# Mutating a minibinder against Lmo1973

The target was the Lmo1973 protein from Bacilli, in a sequence that may represent one domain of it. Its binding site combined helices and loops, with hydrophobic side chains lying among polar and charged ones.

Target sequence: MLPITLEQIELDVEVESPVDAIRAAGNLLVKTESASSDYVDAMVASYEKLGPYIVLAPHIAIPHARPEHGVKKQCMSIVRLKKPIKFGHPANDDVSLVIAIGGVDTNFHIKMLQALSELLTDEDKLKRLKTSTDKAEILCTINKEEK

Starting binder, a helical design of 69 residues: MTKEELLYALLYMYLLQKNIEKFEKKNPKYKNMKGEELIKAIEKEIKNDKEFEKELKELEKKAEKIKKQ

Predicted starting complex, target first:
């Protein structure tokens, strides 16, 4: 359901700033040929312009930018931070989970956003995302079908 | 936060980013604005943008109908 692979998950990432956190998540998309480095720059620029509105769920930032800035295919990455970081959101800080997304097709993107909303509001799955030490378990959790 | 609230927020931000250049063309001062000031100004403009609201409702309906076969 969600377009994510083991190579697009990193655990216990050490960064000192929101920009570094966004780049860590975006670089996983670049490493896997899902987006260009220009898209990573665009996500950073979007955060710097719009502020912490990308912290769309408690403790979870969801960086994204316009797909024409470098998305190659429908994609997603997950970075779990070793230490939570303040992105500046008045209600949802501190951030511990950074989920970068990119989409090239509206229908597939809507499908991804629907699946993401189900994942991030599922208490048991979210607990696994926050606590598991095993990327394969996390990927299995993400791919479990909701009823 | 409910699944519906999060989905709405995700769809809203998706559309906002698609339309940011349009809003900046209508009101060039937005180019030099940042953060909460900018978001509040755009949100006020969006309330008067019937095309944005129509497209958002269409995206919400699409999302609600998505199920695996």
């Amino acid at each position: 359901m969600l377009p994510i692979t083991l190579e697009q998950i990193e655990l216990d990432v050490e960064v000192e700033s929101p920009v570094d956190a966004i780049r860590a998540a975006g670089n996983l998309l670049v490493k896997t040929e899902s987006a260009s480095s220009d898209y990573v720059d665009a996500m950073v620029a979007s955060y710097e312009k719009l502020g912490p509105y990308i912290v769309l769920a408690p403790h979870i930032a969801i960086p994204h930018a316009r797909p024409e800035h470098g998305v190659k295919k429908q994609c997603m990455s997950i970075v779990r931070l070793k230490k939570p970081i303040k992105f500046g959101h008045p209600a949802n800080d501190d951030v511990s989970l950074v989920i970068a997304i990119g989409g090239v097709d509206t229908n597939f993107h809507i499908k991804m956003l629907q699946a993401l909303s189900e994942l991030l509001t599922d208490e048991d799955k979210l607990k696994r995302l926050k606590t598991s030490t095993d990327k394969a378990e996390i990927l299995c959790t993400i791919n479990k079908e909701e009823k | 936060m409910t699944k519906e609230e999060l989905l709405y927020a995700l769809l809203y931000m998706y559309l906002l980013q698609k339309n940011i250049e349009k809003f900046e063309k209508k009101n060039p001062k937005y180019k030099n604005m940042k953060g909460e000031e900018l978001i509040k100004a755009i949100e006020k403009e969006i309330k008067n943008d019937k095309e944005f609201e129509k497209e958002l409702k269409e995206l919400e309906k699409k999302a609600e109908k998505i199920k695996k076969q």

All structures, and every verdict on how a mutation affected binding, came from computation rather than measurement. Each mutant was made from the current lead, initially the starting binder, and compared with it. Below, target residues are labelled as such, and all others belong to the binder.

## K3T and I66E

K3T in helix 1 and I66E in helix 4 were predicted to leave binding about the same. Threonine kept lysine's contacts with target S117 and E118 and hydrogen-bonded to target T121. E66 still met target K111 but lost target I110. Gain and loss may have cancelled, and the starting binder remained the current lead.

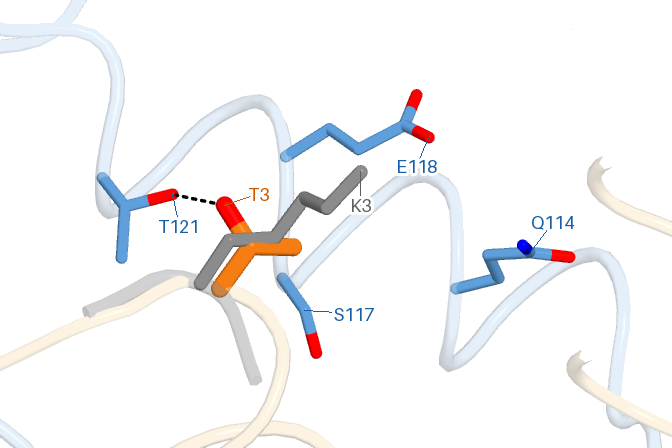
K3T near target S117, E118 and T121, with the old side chain gray, the new one orange and target residues blue. Only one of the repeated predictions is pictured each time, with dashes for its possible hydrogen bonds; some don't hold up in repeat predictions, and the text doesn't count them.

## K3Q and L7D

Together, K3Q and L7D were expected to hurt binding. Q3 touched the same residues as lysine. In helix 1, L7 had rested against target L113 and Q114, whereas aspartate hydrogen-bonded to target S117. That bond may have been poor compensation for placing a charge beside a hydrophobic surface. Neither mutation was kept.

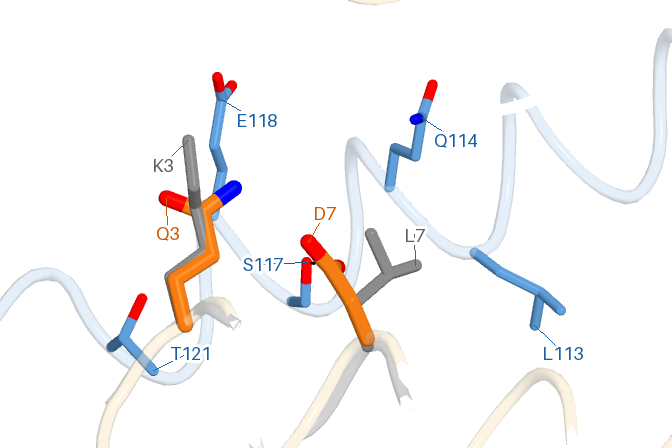
K3Q and L7D with target L113, Q114, S117, E118 and T121.

## Q17L and I39V

Predicted binding was essentially unchanged by Q17L and I39V, so the current lead stayed. In helix 1, leucine remained against target H64 but could not make glutamine's hydrogen bonds to target S46 and the H64 backbone. In helix 3, the smaller valine still reached target L50 and Y53, preserving the hydrophobic contact.

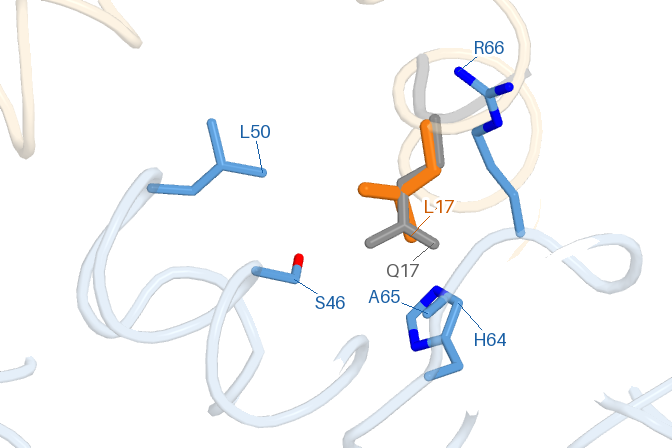
Q17L beside target S46, H64 and A65.

## K3A and L59M

K3A with L59M was predicted to boost binding. Alanine retained only target E118 among lysine's partners, M59 in helix 4 lay against target I110 as leucine had, and L38 gained contact with target L50. Alanine's preference for helices or methionine's flexibility might have helped, but their effects could not be separated. This mutant became the current lead.

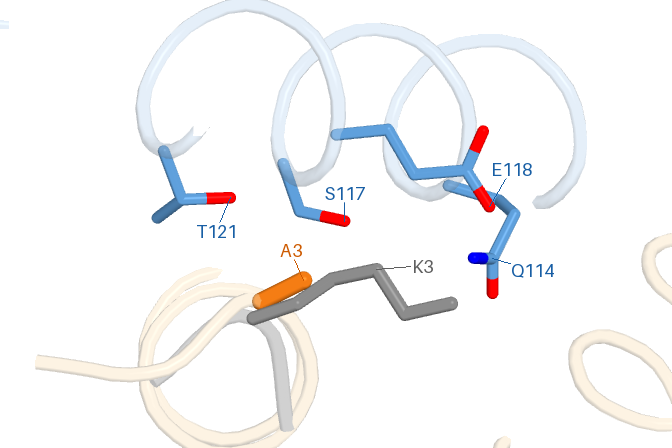
K3A beside target S117, E118 and T121.

## L10M and M13A

The helix 1 pair L10M and M13A was expected to be neutral. L10 had touched target I62 and L113, and methionine additionally reached target L56, L116 and S117. A13 kept target L56 and added target Y53. Wider contact brought no predicted advantage, and the pair was set aside.

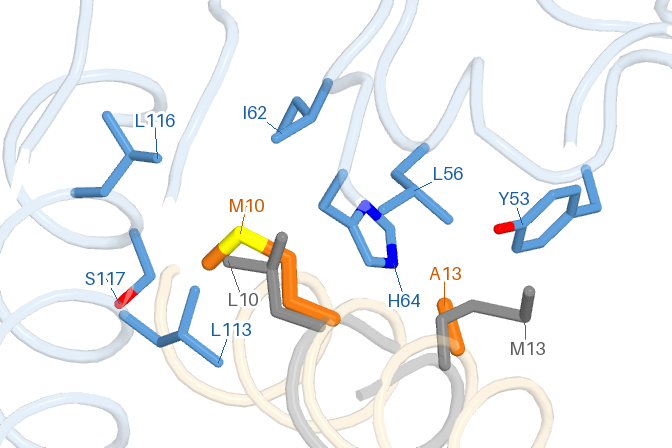
L10M and M13A among target Y53, L56, I62, L113 and L116.

## E21D and K34E

E21D and K34E made little predicted difference and were not adopted. The shorter acid in helix 1 preserved the salt bridge to target R66, though it sat near the like charge of target E68. In a loop, K34 had only grazed target E48 and K49, while glutamate settled against the latter.

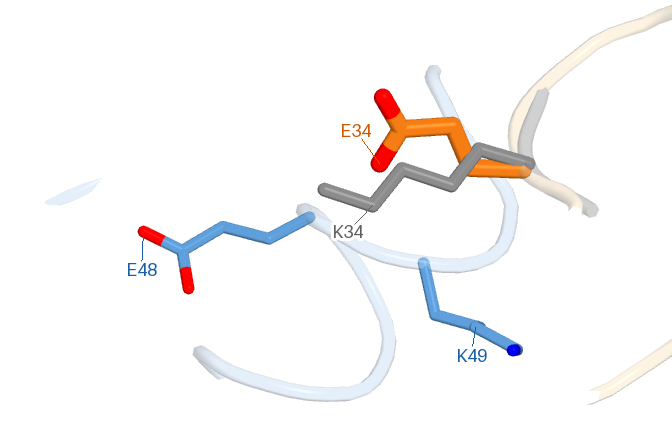
K34E next to target E48 and K49.

## I39S and K67L

The I39S and K67L mutant was predicted to bind far more weakly and was dropped. Small, polar serine lost isoleucine's hold on target L50 and Y53. In helix 4, L67 leaned on target Q114, which lysine had only brushed, and M59 lost target I110. Since valine had been tolerated at position 39, lost hydrophobic contact there was a plausible cause, although K67L could have contributed.

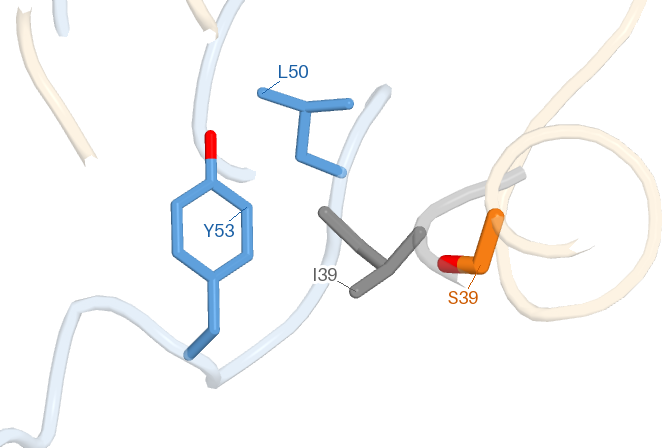
I39S facing target L50 and Y53.

## L7Y and K18N

L7Y and K18N were expected to hurt binding severely. Tyrosine kept leucine's contacts with target L113 and Q114 and added target I110, while position 18 in helix 1 stayed peripheral. Elsewhere, M13 exchanged target L56 for Y53, and I66 lost target K111. The bulky ring may have shifted how the binder sat. The current lead was retained.

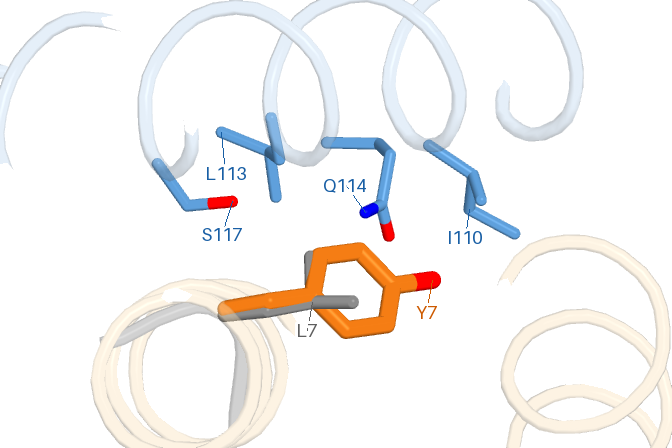
L7Y with target I110, L113 and Q114.

## L10F and M59K

Combining L10F with M59K was predicted to diminish binding. Phenylalanine added target L56, L116 and S117 to leucine's partners, and K59 still touched target I110. However, M1 lost target A57 and M13 lost target L56. Crowding by the ring, or a charge beside a hydrophobic residue, could explain the result. Both mutations were discarded.

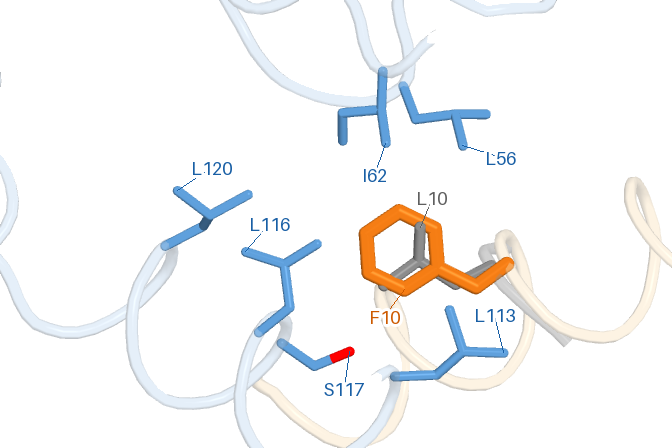
L10F among target L56, I62, L113 and L116.

## L7Q and Q69D

Much weaker binding was predicted for L7Q with Q69D, and neither was kept. Glutamine hydrogen-bonded to target Q114 in place of leucine's close fit against target L113 and Q114. The terminal residue 69 had no lasting target contact in either form, which pointed to the polar substitution at position 7 as the likelier cause.

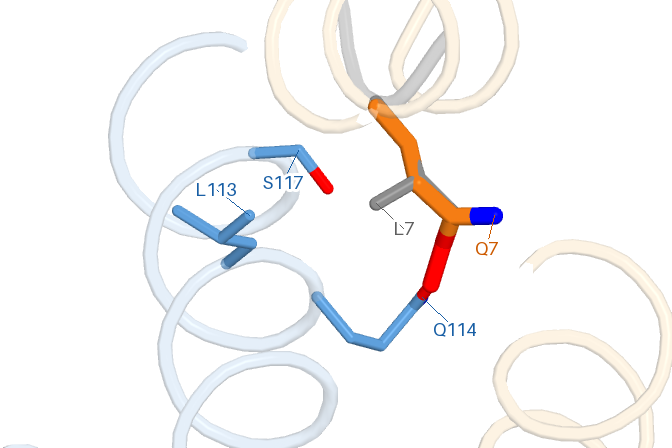
L7Q beside target L113, Q114 and S117.

## T2M and L7G

T2M and L7G were predicted to diminish binding sharply. Loop residue 2 only skimmed target T121 before and after. Glycine gave up the contacts with target L113 and Q114 and may also have loosened helix 1. The current lead kept L7, whose size and hydrophobicity apparently suited this surface better than charged, polar, aromatic or absent side chains.

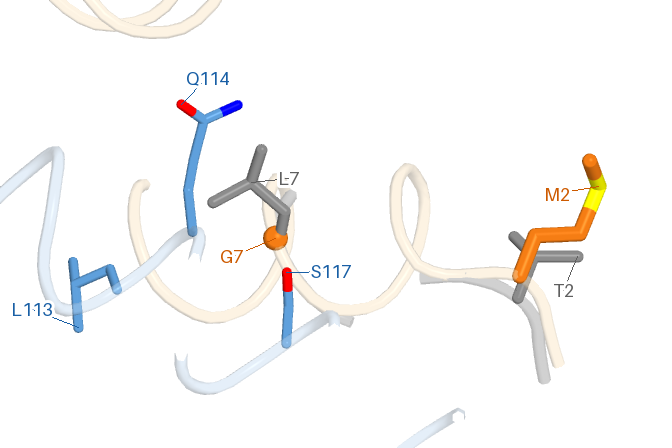
L7G and T2M, shown with target L113, Q114 and S117.

## M1Y and A9I

With M1Y and A9I, the binder was predicted to bind more weakly. The first residue traded target A57 for P58. In helix 1, I9 pressed on target L56, which alanine had scarcely reached, while L6 lost that residue and L10 lost target I62. The added bulk may have displaced existing contacts, and the pair was rejected.

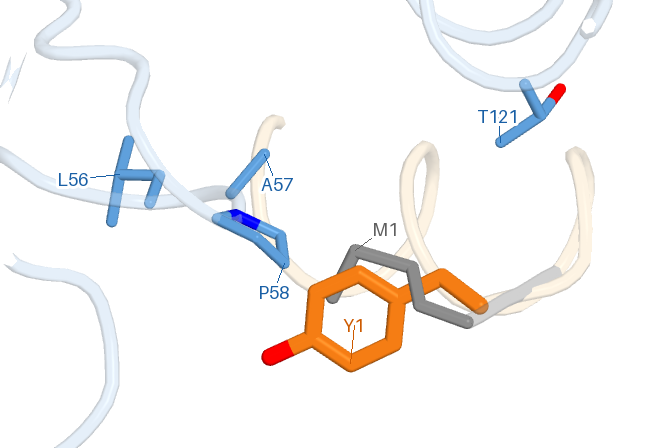
M1Y near target L56, A57 and P58.

## M13A and E24N

M13A and E24N, both in helix 1, were expected to help binding, and this mutant became the current lead. Alanine still touched target L56. N24 gave up the salt bridge to target K49, and Q17 lost its hydrogen bond to the target H64 backbone, so the contacts did not explain the gain. M13A had been neutral alongside L10M: perhaps E24N helped here, or L10M had masked a benefit there.

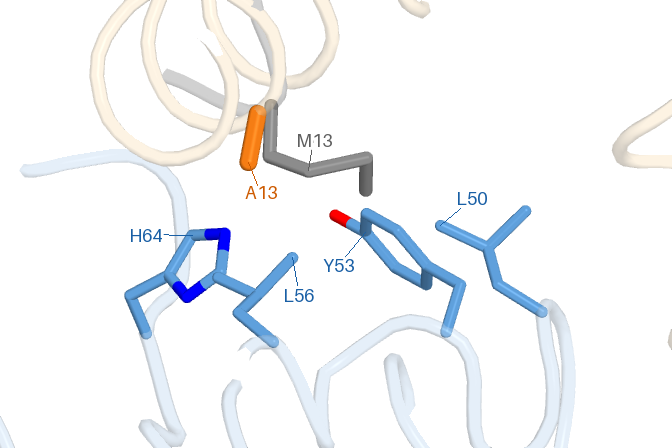
M13A with target Y53, L56 and H64.

## A3K and Q17L

A3K plus Q17L was predicted to diminish binding and was not carried forward. Lysine regained target S117 and T121. L17 lay against target H64 and A65 without glutamine's hydrogen bonds to target S46 and Y53, and L10 lost target I62. Q17L had been tolerated earlier, which cast suspicion on lysine, though glutamine may have mattered more in this background.

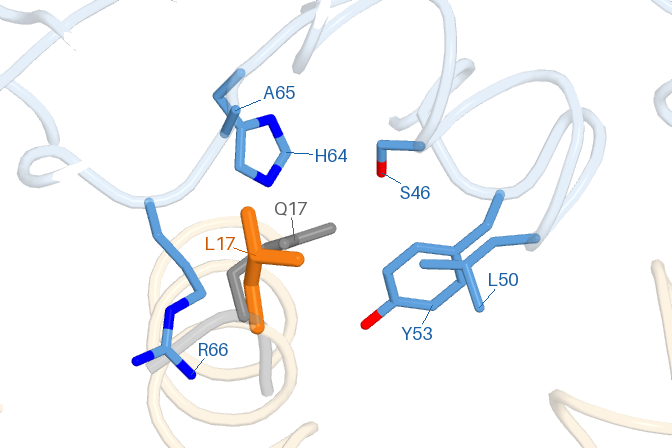
Q17L among target S46, Y53, H64 and A65.

## K18E and I20K

The helix 1 mutations K18E and I20K were expected to hurt greatly, leaving the current lead in place. Previously free of the target, position 18 formed a salt bridge with target R66. I20 had hardly met that arginine, whereas K20 lay against target K49 and L50. Y30 lost its backbone hydrogen bond to target K49, and L10 exchanged target I62 for L56. Bringing two lysines together may have outweighed the new salt bridge.

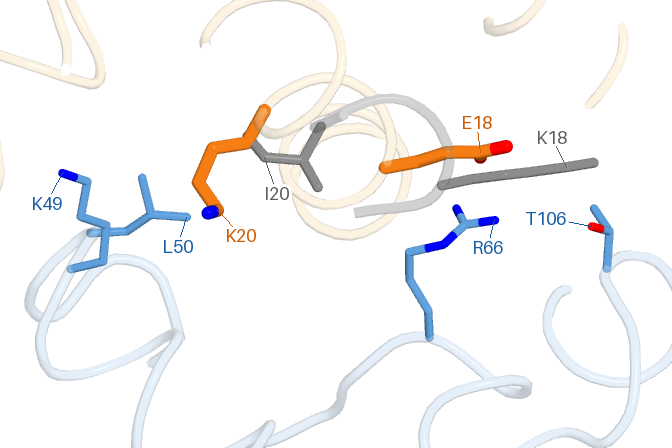
I20K and K18E with target K49, L50 and R66.

## L10M and I39V

The mutant carrying L10M and I39V was predicted to bind more weakly and was set aside. Methionine added target L56 and L116, but valine lost target Y53, and Y30 lost its backbone bond to target K49. In the earlier neutral mutant, V39 had still reached target Y53, so that contact may have mattered.

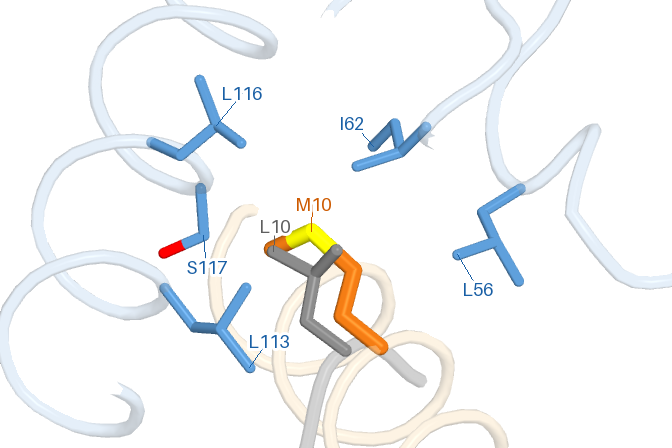
L10M with target L56, I62, L113 and L116.

## A3S and L10M

A3S and L10M were expected to hurt binding, and neither was adopted. Serine added target S117 and T121 to alanine's contact, and methionine again reached target L56 and L116, while I39 lost target Y53. Serine's lower helix preference or a shift caused by the longer M10 might have been responsible.

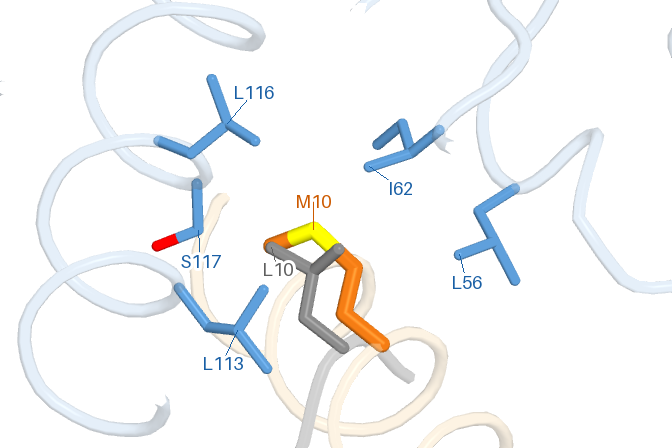
L10M beside target L56, L116 and S117.

## The final design

The best design overall was the M13A and E24N mutant, which also carried K3A and L59M. It was predicted to bind more tightly than the start, with a confidently modelled interface.

Final sequence: MTAEELLYALLYAYLLQKNIEKFNKKNPKYKNMKGEELIKAIEKEIKNDKEFEKELKEMEKKAEKIKKQ

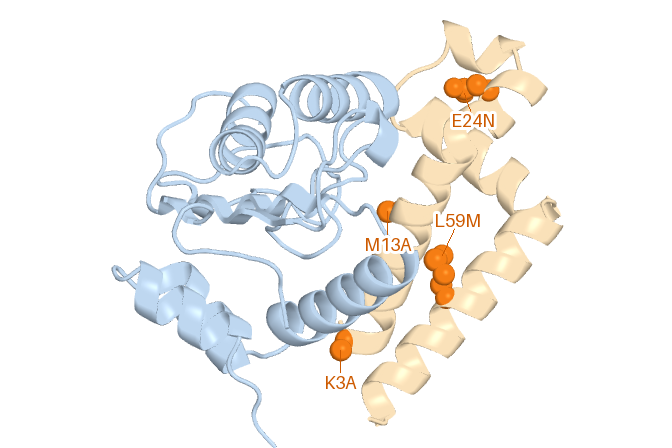
The final complex, with the target pale blue, the binder pale orange and side chains that differ from the start as orange spheres.

## What this target wants from a binder

The predictions favored medium-sized hydrophobic side chains along helix 1: L6 against target L120 and T121, L7 against target L113 and Q114, and L10 against target I62 and L113. Every mutant replacing L7 fared worse, and none enlarging L10 improved. Alanine was favored at positions 3 and 13, although mutations always came in pairs, so individual preferences remained inferences.

In the preferred model, hydrophobic L38 and I39 covered target L50, with I39 also reaching target Y53, and M59 covered target I110. Polar contacts came from Q17 to target S46 and Y53, an acid at position 21 to target R66, and K62 to target N107. The backbone of Y30, K31, M33 and G35 held target K49, whose salt bridge to position 24 appeared dispensable.

The predictions argued against polar residues at positions 7 and 39, glycine or tyrosine at 7, added bulk at 1 and 9, and positive charge beside target K49. They generally favored preserving the hydrophobic fit over simply adding contacts.